# Antibody Fv variants against an Acinetobacter HTH iclR-type domain-containing protein

Target sequence: MSKEYDFQTMDWCPSMHAVTQGEKMIRVLRQMMAKRGKTSVSDVMVLMEGNRRTVQRYLGQLEQAGYIQRDGATPAGFTVTEKTKQIFTVKVAA

Starting Fv, with heavy chain (HC) and light chain (LC) each numbered sequentially: VH: QVQLVQSGAEVKKPGASVKVSCKAFGYTFTKGMIHWVRQAPGQGLEWVGWISPMIDSTGYAQKFQGRVTMTRDTSISTAYMELSRLRSDDTAVYYCAREDPLSFGFDIWGQGTMVTVSS VL: DIQMTQSPSSVSASVGDRVTIACRASESIDDFLNWYQQRPGKAPQLLIYAASYLQSGVPSRFSGSGSGTDFTLTINSLQPEDFATYYCQQDFSTPFTFGGGTKLEIK

Folding the sequences together gives this model.
Amino acid sequence: MSKEYDFQTMDWCPSMHAVTQGEKMIRVLRQMMAKRGKTSVSDVMVLMEGNRRTVQRYLGQLEQAGYIQRDGATPAGFTVTEKTKQIFTVKVAA
Amino acid sequence: QVQLVQSGAEVKKPGASVKVSCKAFGYTFTKGMIHWVRQAPGQGLEWVGWISPMIDSTGYAQKFQGRVTMTRDTSISTAYMELSRLRSDDTAVYYCAREDPLSFGFDIWGQGTMVTVSS
Amino acid sequence: DIQMTQSPSSVSASVGDRVTIACRASESIDDFLNWYQQRPGKAPQLLIYAASYLQSGVPSRFSGSGSGTDFTLTINSLQPEDFATYYCQQDFSTPFTFGGGTKLEIK
């Protein structure tokens, strides 16, 4: 057997934060894909922790990164982009 | 006309459950959060929780966690709040309210449902 | 939870008076603050959203100001129909807490 690291003494702080943020993103995007309608800021607030400013900023960042898009409506609705749909479409390797 | 119409007053004994309905008229039901707010006689307003009719997800004030369930039926544009293990200090008027997606204010309120819990 | 503190708890004033009601949040809520009017026996009605914006149909004698933790509702030239209880409410983070209310009584 190969030697084992002592995982209990490792500093997981940066790694655990990154994983937790990724899990949030996956939950938000999956929920947006699962619904045929548009998603609002308040809809996202029930899916993730954070105040209204934090959620608004997060949606802006997802939009800038190309994962979601807003419509031209007032108030704006959000839907996932083709980039996001492709991420969640898995082909089994032959 | 945009409005929310709630079910009628209820009288319950301690330990029972109550389910209040809130039917939406005049707007697309899935385009706005539904909040539940209660007011004990002579007291102020207390937020109970909310539901997204679009995604069927809820959030509750910690005080009610484990005793409240919020649901909706989009086919009849109706939201529900069920409160279990009732006690006398749950006696209150229970309001449903729509959140305006633009302002986040509660711009349309139901007429309120009086729930009286007495032994 | 964010505590919302209103003052005064009640005020008596005459028609035509200027009335100011204060609301303080226990932590910064930016401008995510709403004001509601509740007449006796009625559901609340939205007056002001985002600290300072009048809801459609609200008379211009109502105004709101503030950001962060300290907010005010002002009623200029009080009218008989303004006899009601007023509540502030933060919509910044859950639970969306209300102030304790200010009862406005007409002399």

All structures and effects on binding are a prediction model's presumably reasonable guesses, not measurements.

## Round 1: HC isoleucine 55 to tyrosine, HC serine 57 to lysine, LC phenylalanine 92 to leucine

Together, these edits are predicted to improve binding, and the variant becomes the working design. In CDR-H2, HC Ile55 lies against target Gln31, Lys35, Asp43, Val46 and Leu47. Tyrosine keeps most of that footprint, giving up Val46 but adding a hydrogen bond to target Thr39. A ring with a polar tip plausibly suits this mixed surface.

HC Lys57 rests on target Val46, as the serine does. In CDR-L3, LC Leu92 retains the backbone hydrogen bond with target Arg52 and extends its packing from target Asn51 to Arg52 and Arg53. The gain cannot be assigned to any one edit.

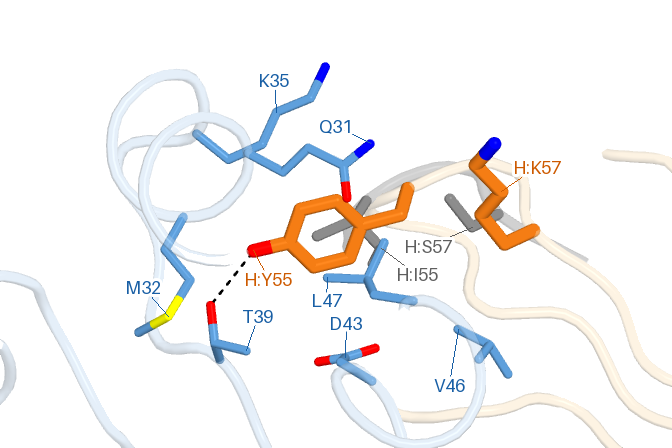
HC isoleucine 55 to tyrosine and serine 57 to lysine, with old side chains gray, new ones orange, and target residues including Gln31, Lys35, Thr39, Asp43 and Val46 blue. Throughout, dashed lines are the polar contacts of just the one model drawn; the text counts only contacts that most of the models share.

## Round 2: HC glycine 32 to tyrosine

The modelled interaction gets much weaker, and the edit is dropped. HC Gly32, in CDR-H1, has no consistent contact with the target, and the tyrosine variant cannot be placed reliably. The ring may lack room among its present neighbours, though no contact establishes this.

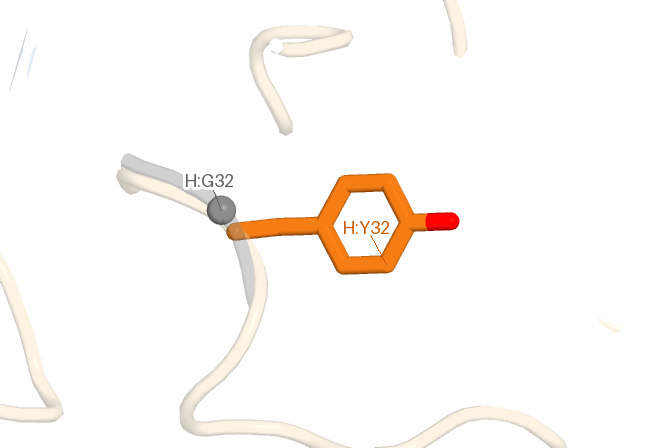
HC glycine 32 to tyrosine, overlaid on the working design's pose, with no target residue near enough to draw.

## Round 3: LC phenylalanine 96 to tyrosine

This edit is predicted to impair binding severely, so phenylalanine stays. LC Phe96, in CDR-L3, makes a nonpolar contact with target Met45. Tyrosine adds only a hydroxyl, yet leaves the complex without a dependable arrangement. One possible reason is that the hydroxyl would be buried without a hydrogen-bond partner.

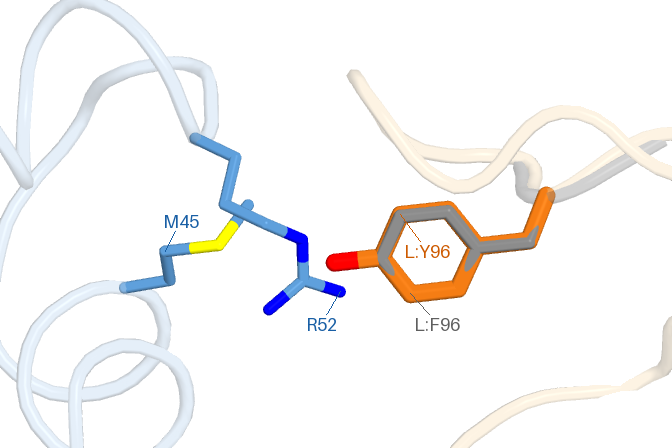
LC phenylalanine 96 to tyrosine, overlaid on the working design's pose beside target Met45 and Arg52.

## Round 4: HC serine 52 to lysine, HC methionine 54 to tryptophan, HC leucine 102 to phenylalanine

Predicted binding falls sharply, and none of these edits is kept. In the working design, HC Ser52 hydrogen-bonds to target Asp43 and HC Met54 leans on target Lys35, both from CDR-H2. HC Leu102, in CDR-H3, meets target Pro75.

Every replacement is larger, so crowding could outweigh any attraction between the new lysine and target Asp43. The variant's placement is uncertain, however, and the effects cannot be separated.

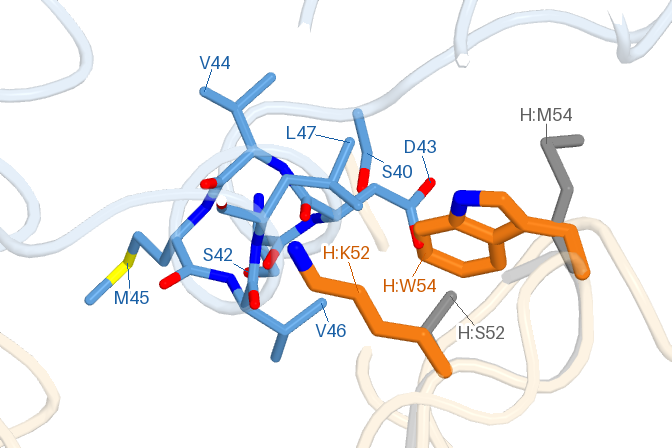
HC methionine 54 to tryptophan and serine 52 to lysine, overlaid on the working design's pose near target Ser40 and Ser42 through Leu47.

## Round 5: HC leucine 102 to valine, LC aspartate 91 to glutamate, LC leucine 92 to valine

With this combination the modelled interaction gets weaker, and the working design stands. HC Val102 still reaches target Pro75. In CDR-L3, LC Glu91 keeps the backbone hydrogen bond to target Arg52 and adds a salt bridge to it. LC Val92 also keeps its backbone bond, but loses leucine's packing against target Asn51, Arg52 and Arg53.

The shorter side chain at LC 92 may cost more than the salt bridge returns, although no variant isolates it.

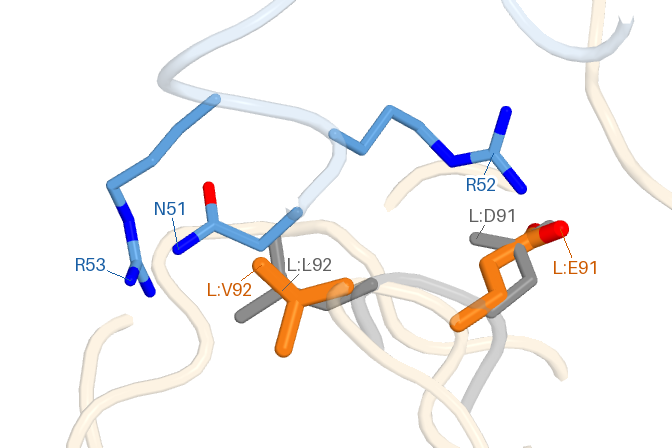
LC leucine 92 to valine and aspartate 91 to glutamate, with target Asn51, Arg52 and Arg53.

## Round 6: HC methionine 54 to glutamine

Predicted binding is essentially unchanged, and methionine is retained. Its packing against target Lys35 gives way to a hydrogen bond from glutamine to the backbone of target Lys38. Both side chains are flexible and similar in length, and this target loop appears to accept a polar contact about as readily as a nonpolar one.

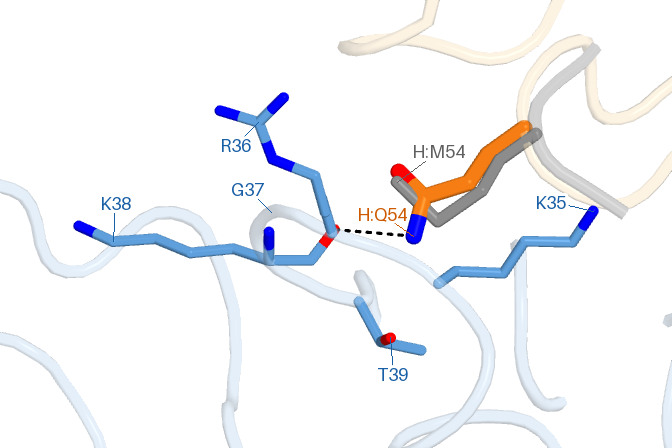
HC methionine 54 to glutamine beside the target stretch from Lys35 to Thr39.

## Round 7: HC methionine 54 to phenylalanine

Phenylalanine makes the modelled interaction far weaker and is not adopted. Methionine lies along target Lys35, whereas the variant has no trustworthy bound structure. Since polar glutamine is tolerated and nonpolar phenylalanine is not, shape probably matters more here than hydrophobicity: a rigid ring cannot bend along the loop.

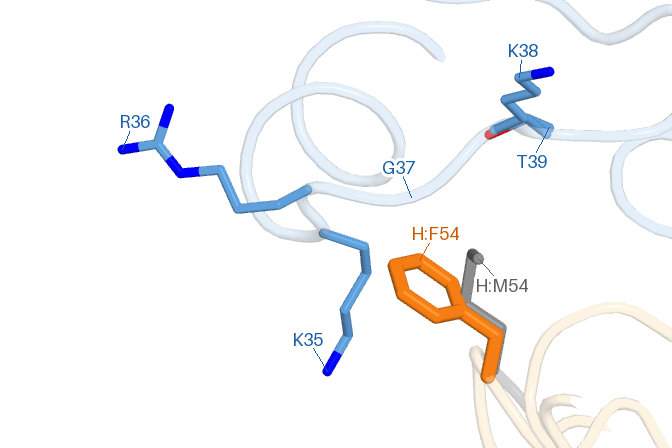
HC methionine 54 to phenylalanine, overlaid on the working design's pose by target Lys35 to Thr39.

## Round 8: HC serine 52 to aspartate

A large loss of binding is predicted, so serine remains. Its small, neutral side chain hydrogen-bonds to target Asp43. Aspartate would remove the hydroxyl donor and bring two negative charges together. That repulsion is inferred from the serine's position, because the variant's own geometry is unresolved.

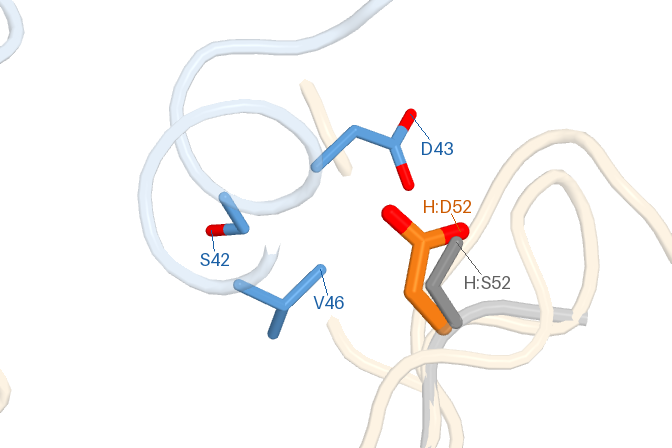
HC serine 52 to aspartate, overlaid on the working design's pose with target Ser42, Asp43 and Val46.

## Round 9: HC methionine 54 to histidine

Histidine is predicted to impair binding greatly and is set aside. No reliable complex shows what replaces the methionine's contact with target Lys35. Histidine is smaller and more polar than phenylalanine but fares similarly, which supports the inference that rings fit poorly here. The tryptophan in round 4 is consistent with this, although it comes with other edits.

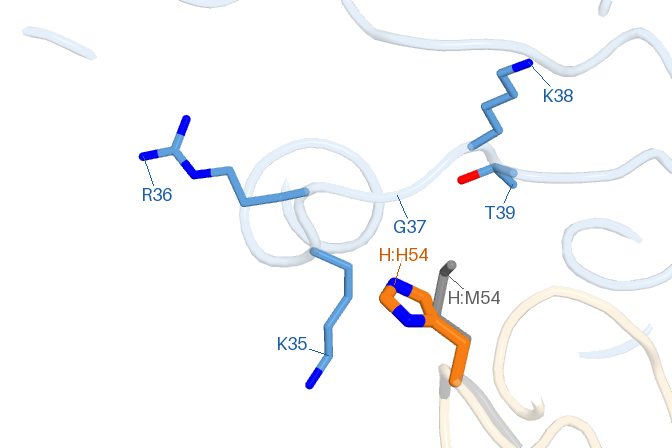
HC methionine 54 to histidine, overlaid on the working design's pose alongside target Lys35 to Thr39.

## Round 10: HC leucine 102 to glycine

The modelled interaction gets stronger, and glycine enters the working design. Leucine sits against target Pro75, which glycine only grazes, so the local contact does not explain the result.

The gains appear elsewhere: HC Met33 against target Val46, HC Met54 against target Lys38, and LC Phe32 against target Arg53. Removing bulk from CDR-H3, or freeing its backbone, may let the other loops settle more closely.

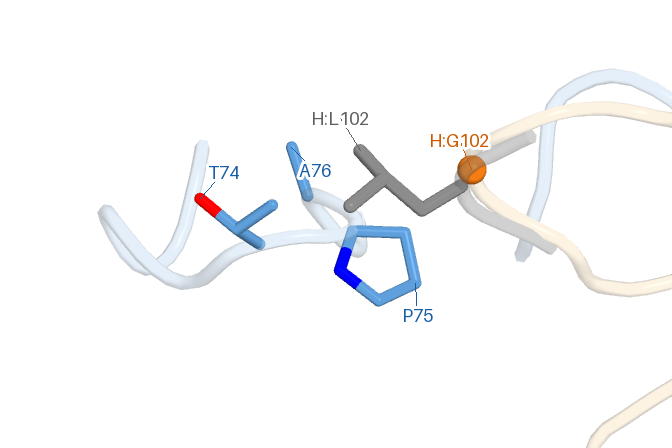
HC leucine 102 to glycine, with target Thr74, Pro75 and Ala76.

## Round 11: HC glycine 32 to tyrosine

On this background the edit is predicted to improve binding, and it is carried forward. Where glycine offers no lasting contact, the tyrosine meets target Pro75, and aromatic rings generally pair well with proline. HC Lys31 also reaches Pro75, HC Phe104 picks up target Gln56, and HC Met33 shifts from target Val46 to Asp43.

The only sequence difference from the much weaker modelled complex of round 2 is glycine in place of HC Leu102. Leucine and tyrosine may compete for the space beside target Pro75, so that the ring fits only once the leucine is gone.

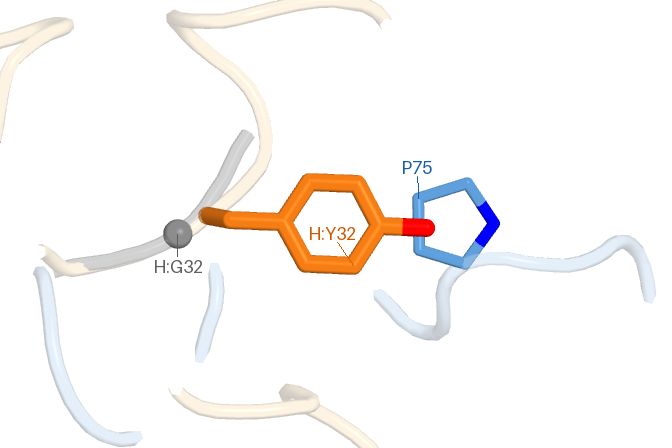
HC glycine 32 to tyrosine beside target Pro75.

## Round 12: HC methionine 33 to serine

Serine weakens the modelled interaction, so the working design keeps methionine. From CDR-H1, HC Met33 covers Ser42 and Asp43 on a target helix. Serine only brushes these and target Ser40, while HC Met54 loses its contact with target Lys38. The short side chain probably leaves unfilled space against the helix.

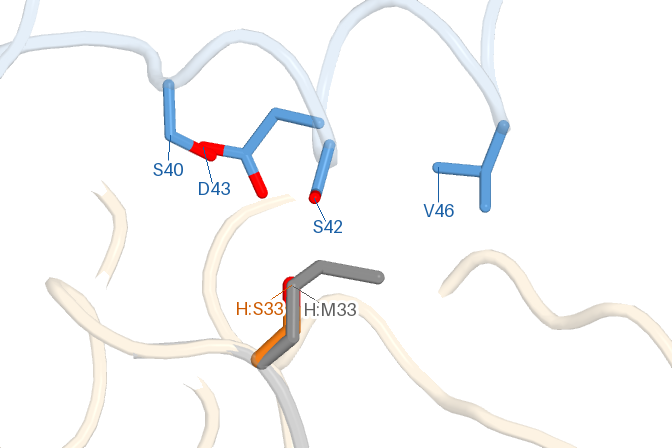
HC methionine 33 to serine, with target Ser40, Ser42, Asp43 and Val46.

## Round 13: LC aspartate 30 to tyrosine

Binding is predicted to suffer badly, and the edit is discarded. LC Asp30, in CDR-L1, forms a salt bridge with target Arg53. Neutral tyrosine cannot reproduce that pairing, and the variant finds no well-defined position on the target. Loss of the charge is a likely cause, though added bulk could contribute.

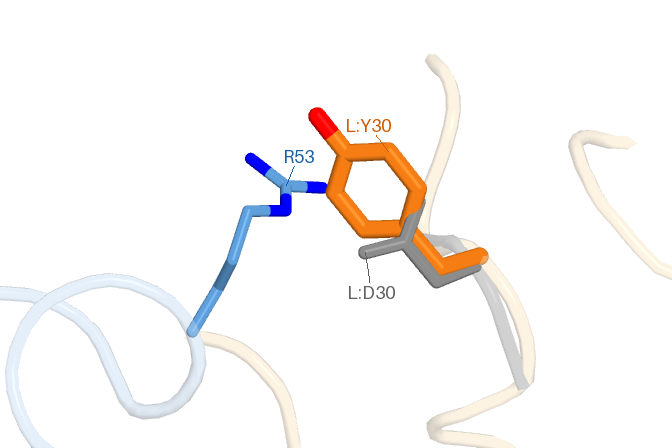
LC aspartate 30 to tyrosine, overlaid on the working design's pose near target Arg53.

## Round 14: HC serine 52 to aspartate

As in round 8, the modelled interaction gets much weaker, and serine stays. The edit again replaces a hydrogen-bond partner of target Asp43 with a like charge, and again no credible arrangement emerges. The changes at HC 32 and 102 do not rescue it, as expected if the problem is local repulsion.

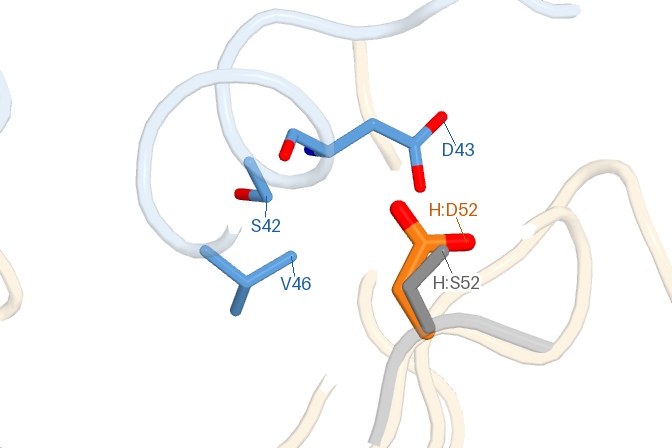
HC serine 52 to aspartate, overlaid on the working design's pose beside target Ser42, Asp43 and Val46.

## Round 15: LC isoleucine 29 to leucine

The swap leaves predicted binding about level, and isoleucine is kept. Either residue makes only glancing contact with target Arg53 from CDR-L1. These isomers share size and hydrophobicity, so the target probably sees little difference.

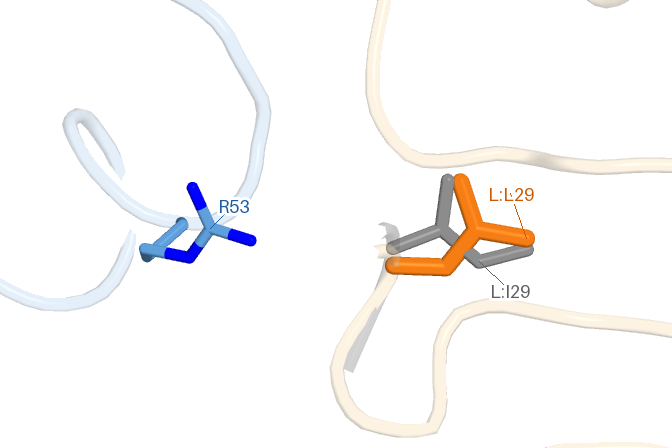
LC isoleucine 29 to leucine, with target Arg53.

## Round 16: HC methionine 33 to phenylalanine, HC lysine 57 to glutamate, LC aspartate 30 to phenylalanine

These edits are predicted to impair binding heavily, and none is retained. The Fv adopts a different pose. HC Phe33 has no stable contact to replace methionine's with target Ser42 and Asp43. HC Glu57 is away from target Val46 and just skims target His17. LC Phe30 lacks the salt bridge to target Arg53 and lies instead against target Gly60, Glu63 and Arg70.

Round 13 suggests that replacing LC Asp30 with a ring could be enough, but the HC edits may also contribute.

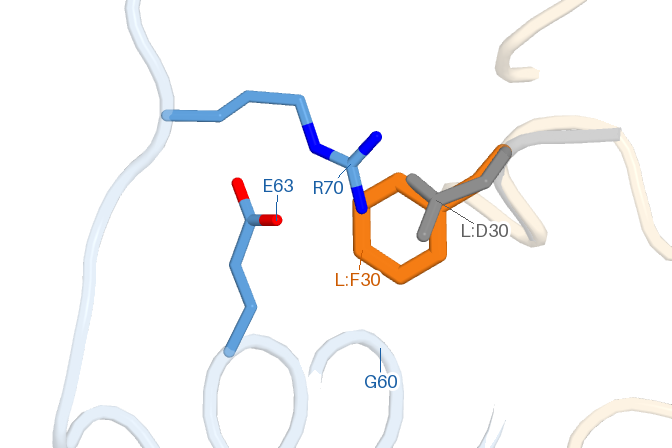
LC aspartate 30 to phenylalanine, with the working design overlaid on the variant's pose near target Gly60, Glu63 and Arg70.

## The combined edits at HC 32, 55, 57 and 102 and LC 92

The best design of the series is the one from round 11, with a far stronger modelled interaction than the start and a confidently predicted interface. It carries HC Tyr32, Tyr55, Lys57 and Gly102, together with LC Leu92.

Its sequence: VH: QVQLVQSGAEVKKPGASVKVSCKAFGYTFTKYMIHWVRQAPGQGLEWVGWISPMYDKTGYAQKFQGRVTMTRDTSISTAYMELSRLRSDDTAVYYCAREDPGSFGFDIWGQGTMVTVSS VL: DIQMTQSPSSVSASVGDRVTIACRASESIDDFLNWYQQRPGKAPQLLIYAASYLQSGVPSRFSGSGSGTDFTLTINSLQPEDFATYYCQQDLSTPFTFGGGTKLEIK

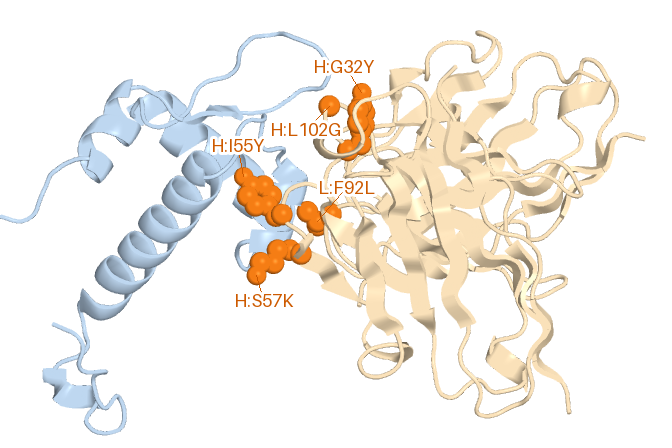
The whole complex, with the target pale blue, the Fv pale orange, and side chains that differ from the start as orange spheres.

## What this target wants from a binder

Along the target helix bearing Ser42, Asp43, Met45 and Val46, the predictions favor substantial, mostly nonpolar side chains: HC Met33, HC Trp50 (never varied) and LC Phe96. Among them they favor a small, neutral hydrogen-bond donor at HC 52, facing target Asp43. Beside the target loop from Lys35 to Thr39, HC 54 does best with a flexible chain such as methionine or glutamine. HC Tyr55, HC Lys57 and LC Leu92 are supported as a set.

Around target Arg52 and Arg53, the favored pattern is negative charge backed by packing. LC Asp30, LC Asp91 and HC Glu99 supply salt bridges, while LC Phe32, LC Leu92 and HC Phe104 lie against the arginines. Of these, only LC Asp30 is tested alone. At target Pro75, the predictions favor tyrosine at HC 32 paired with glycine at HC 102.

They argue against aspartate at HC 52, rings at HC 54, serine at HC 33, an added hydroxyl at LC 96, an aromatic residue in place of LC Asp30, and HC Tyr32 while HC Leu102 remains.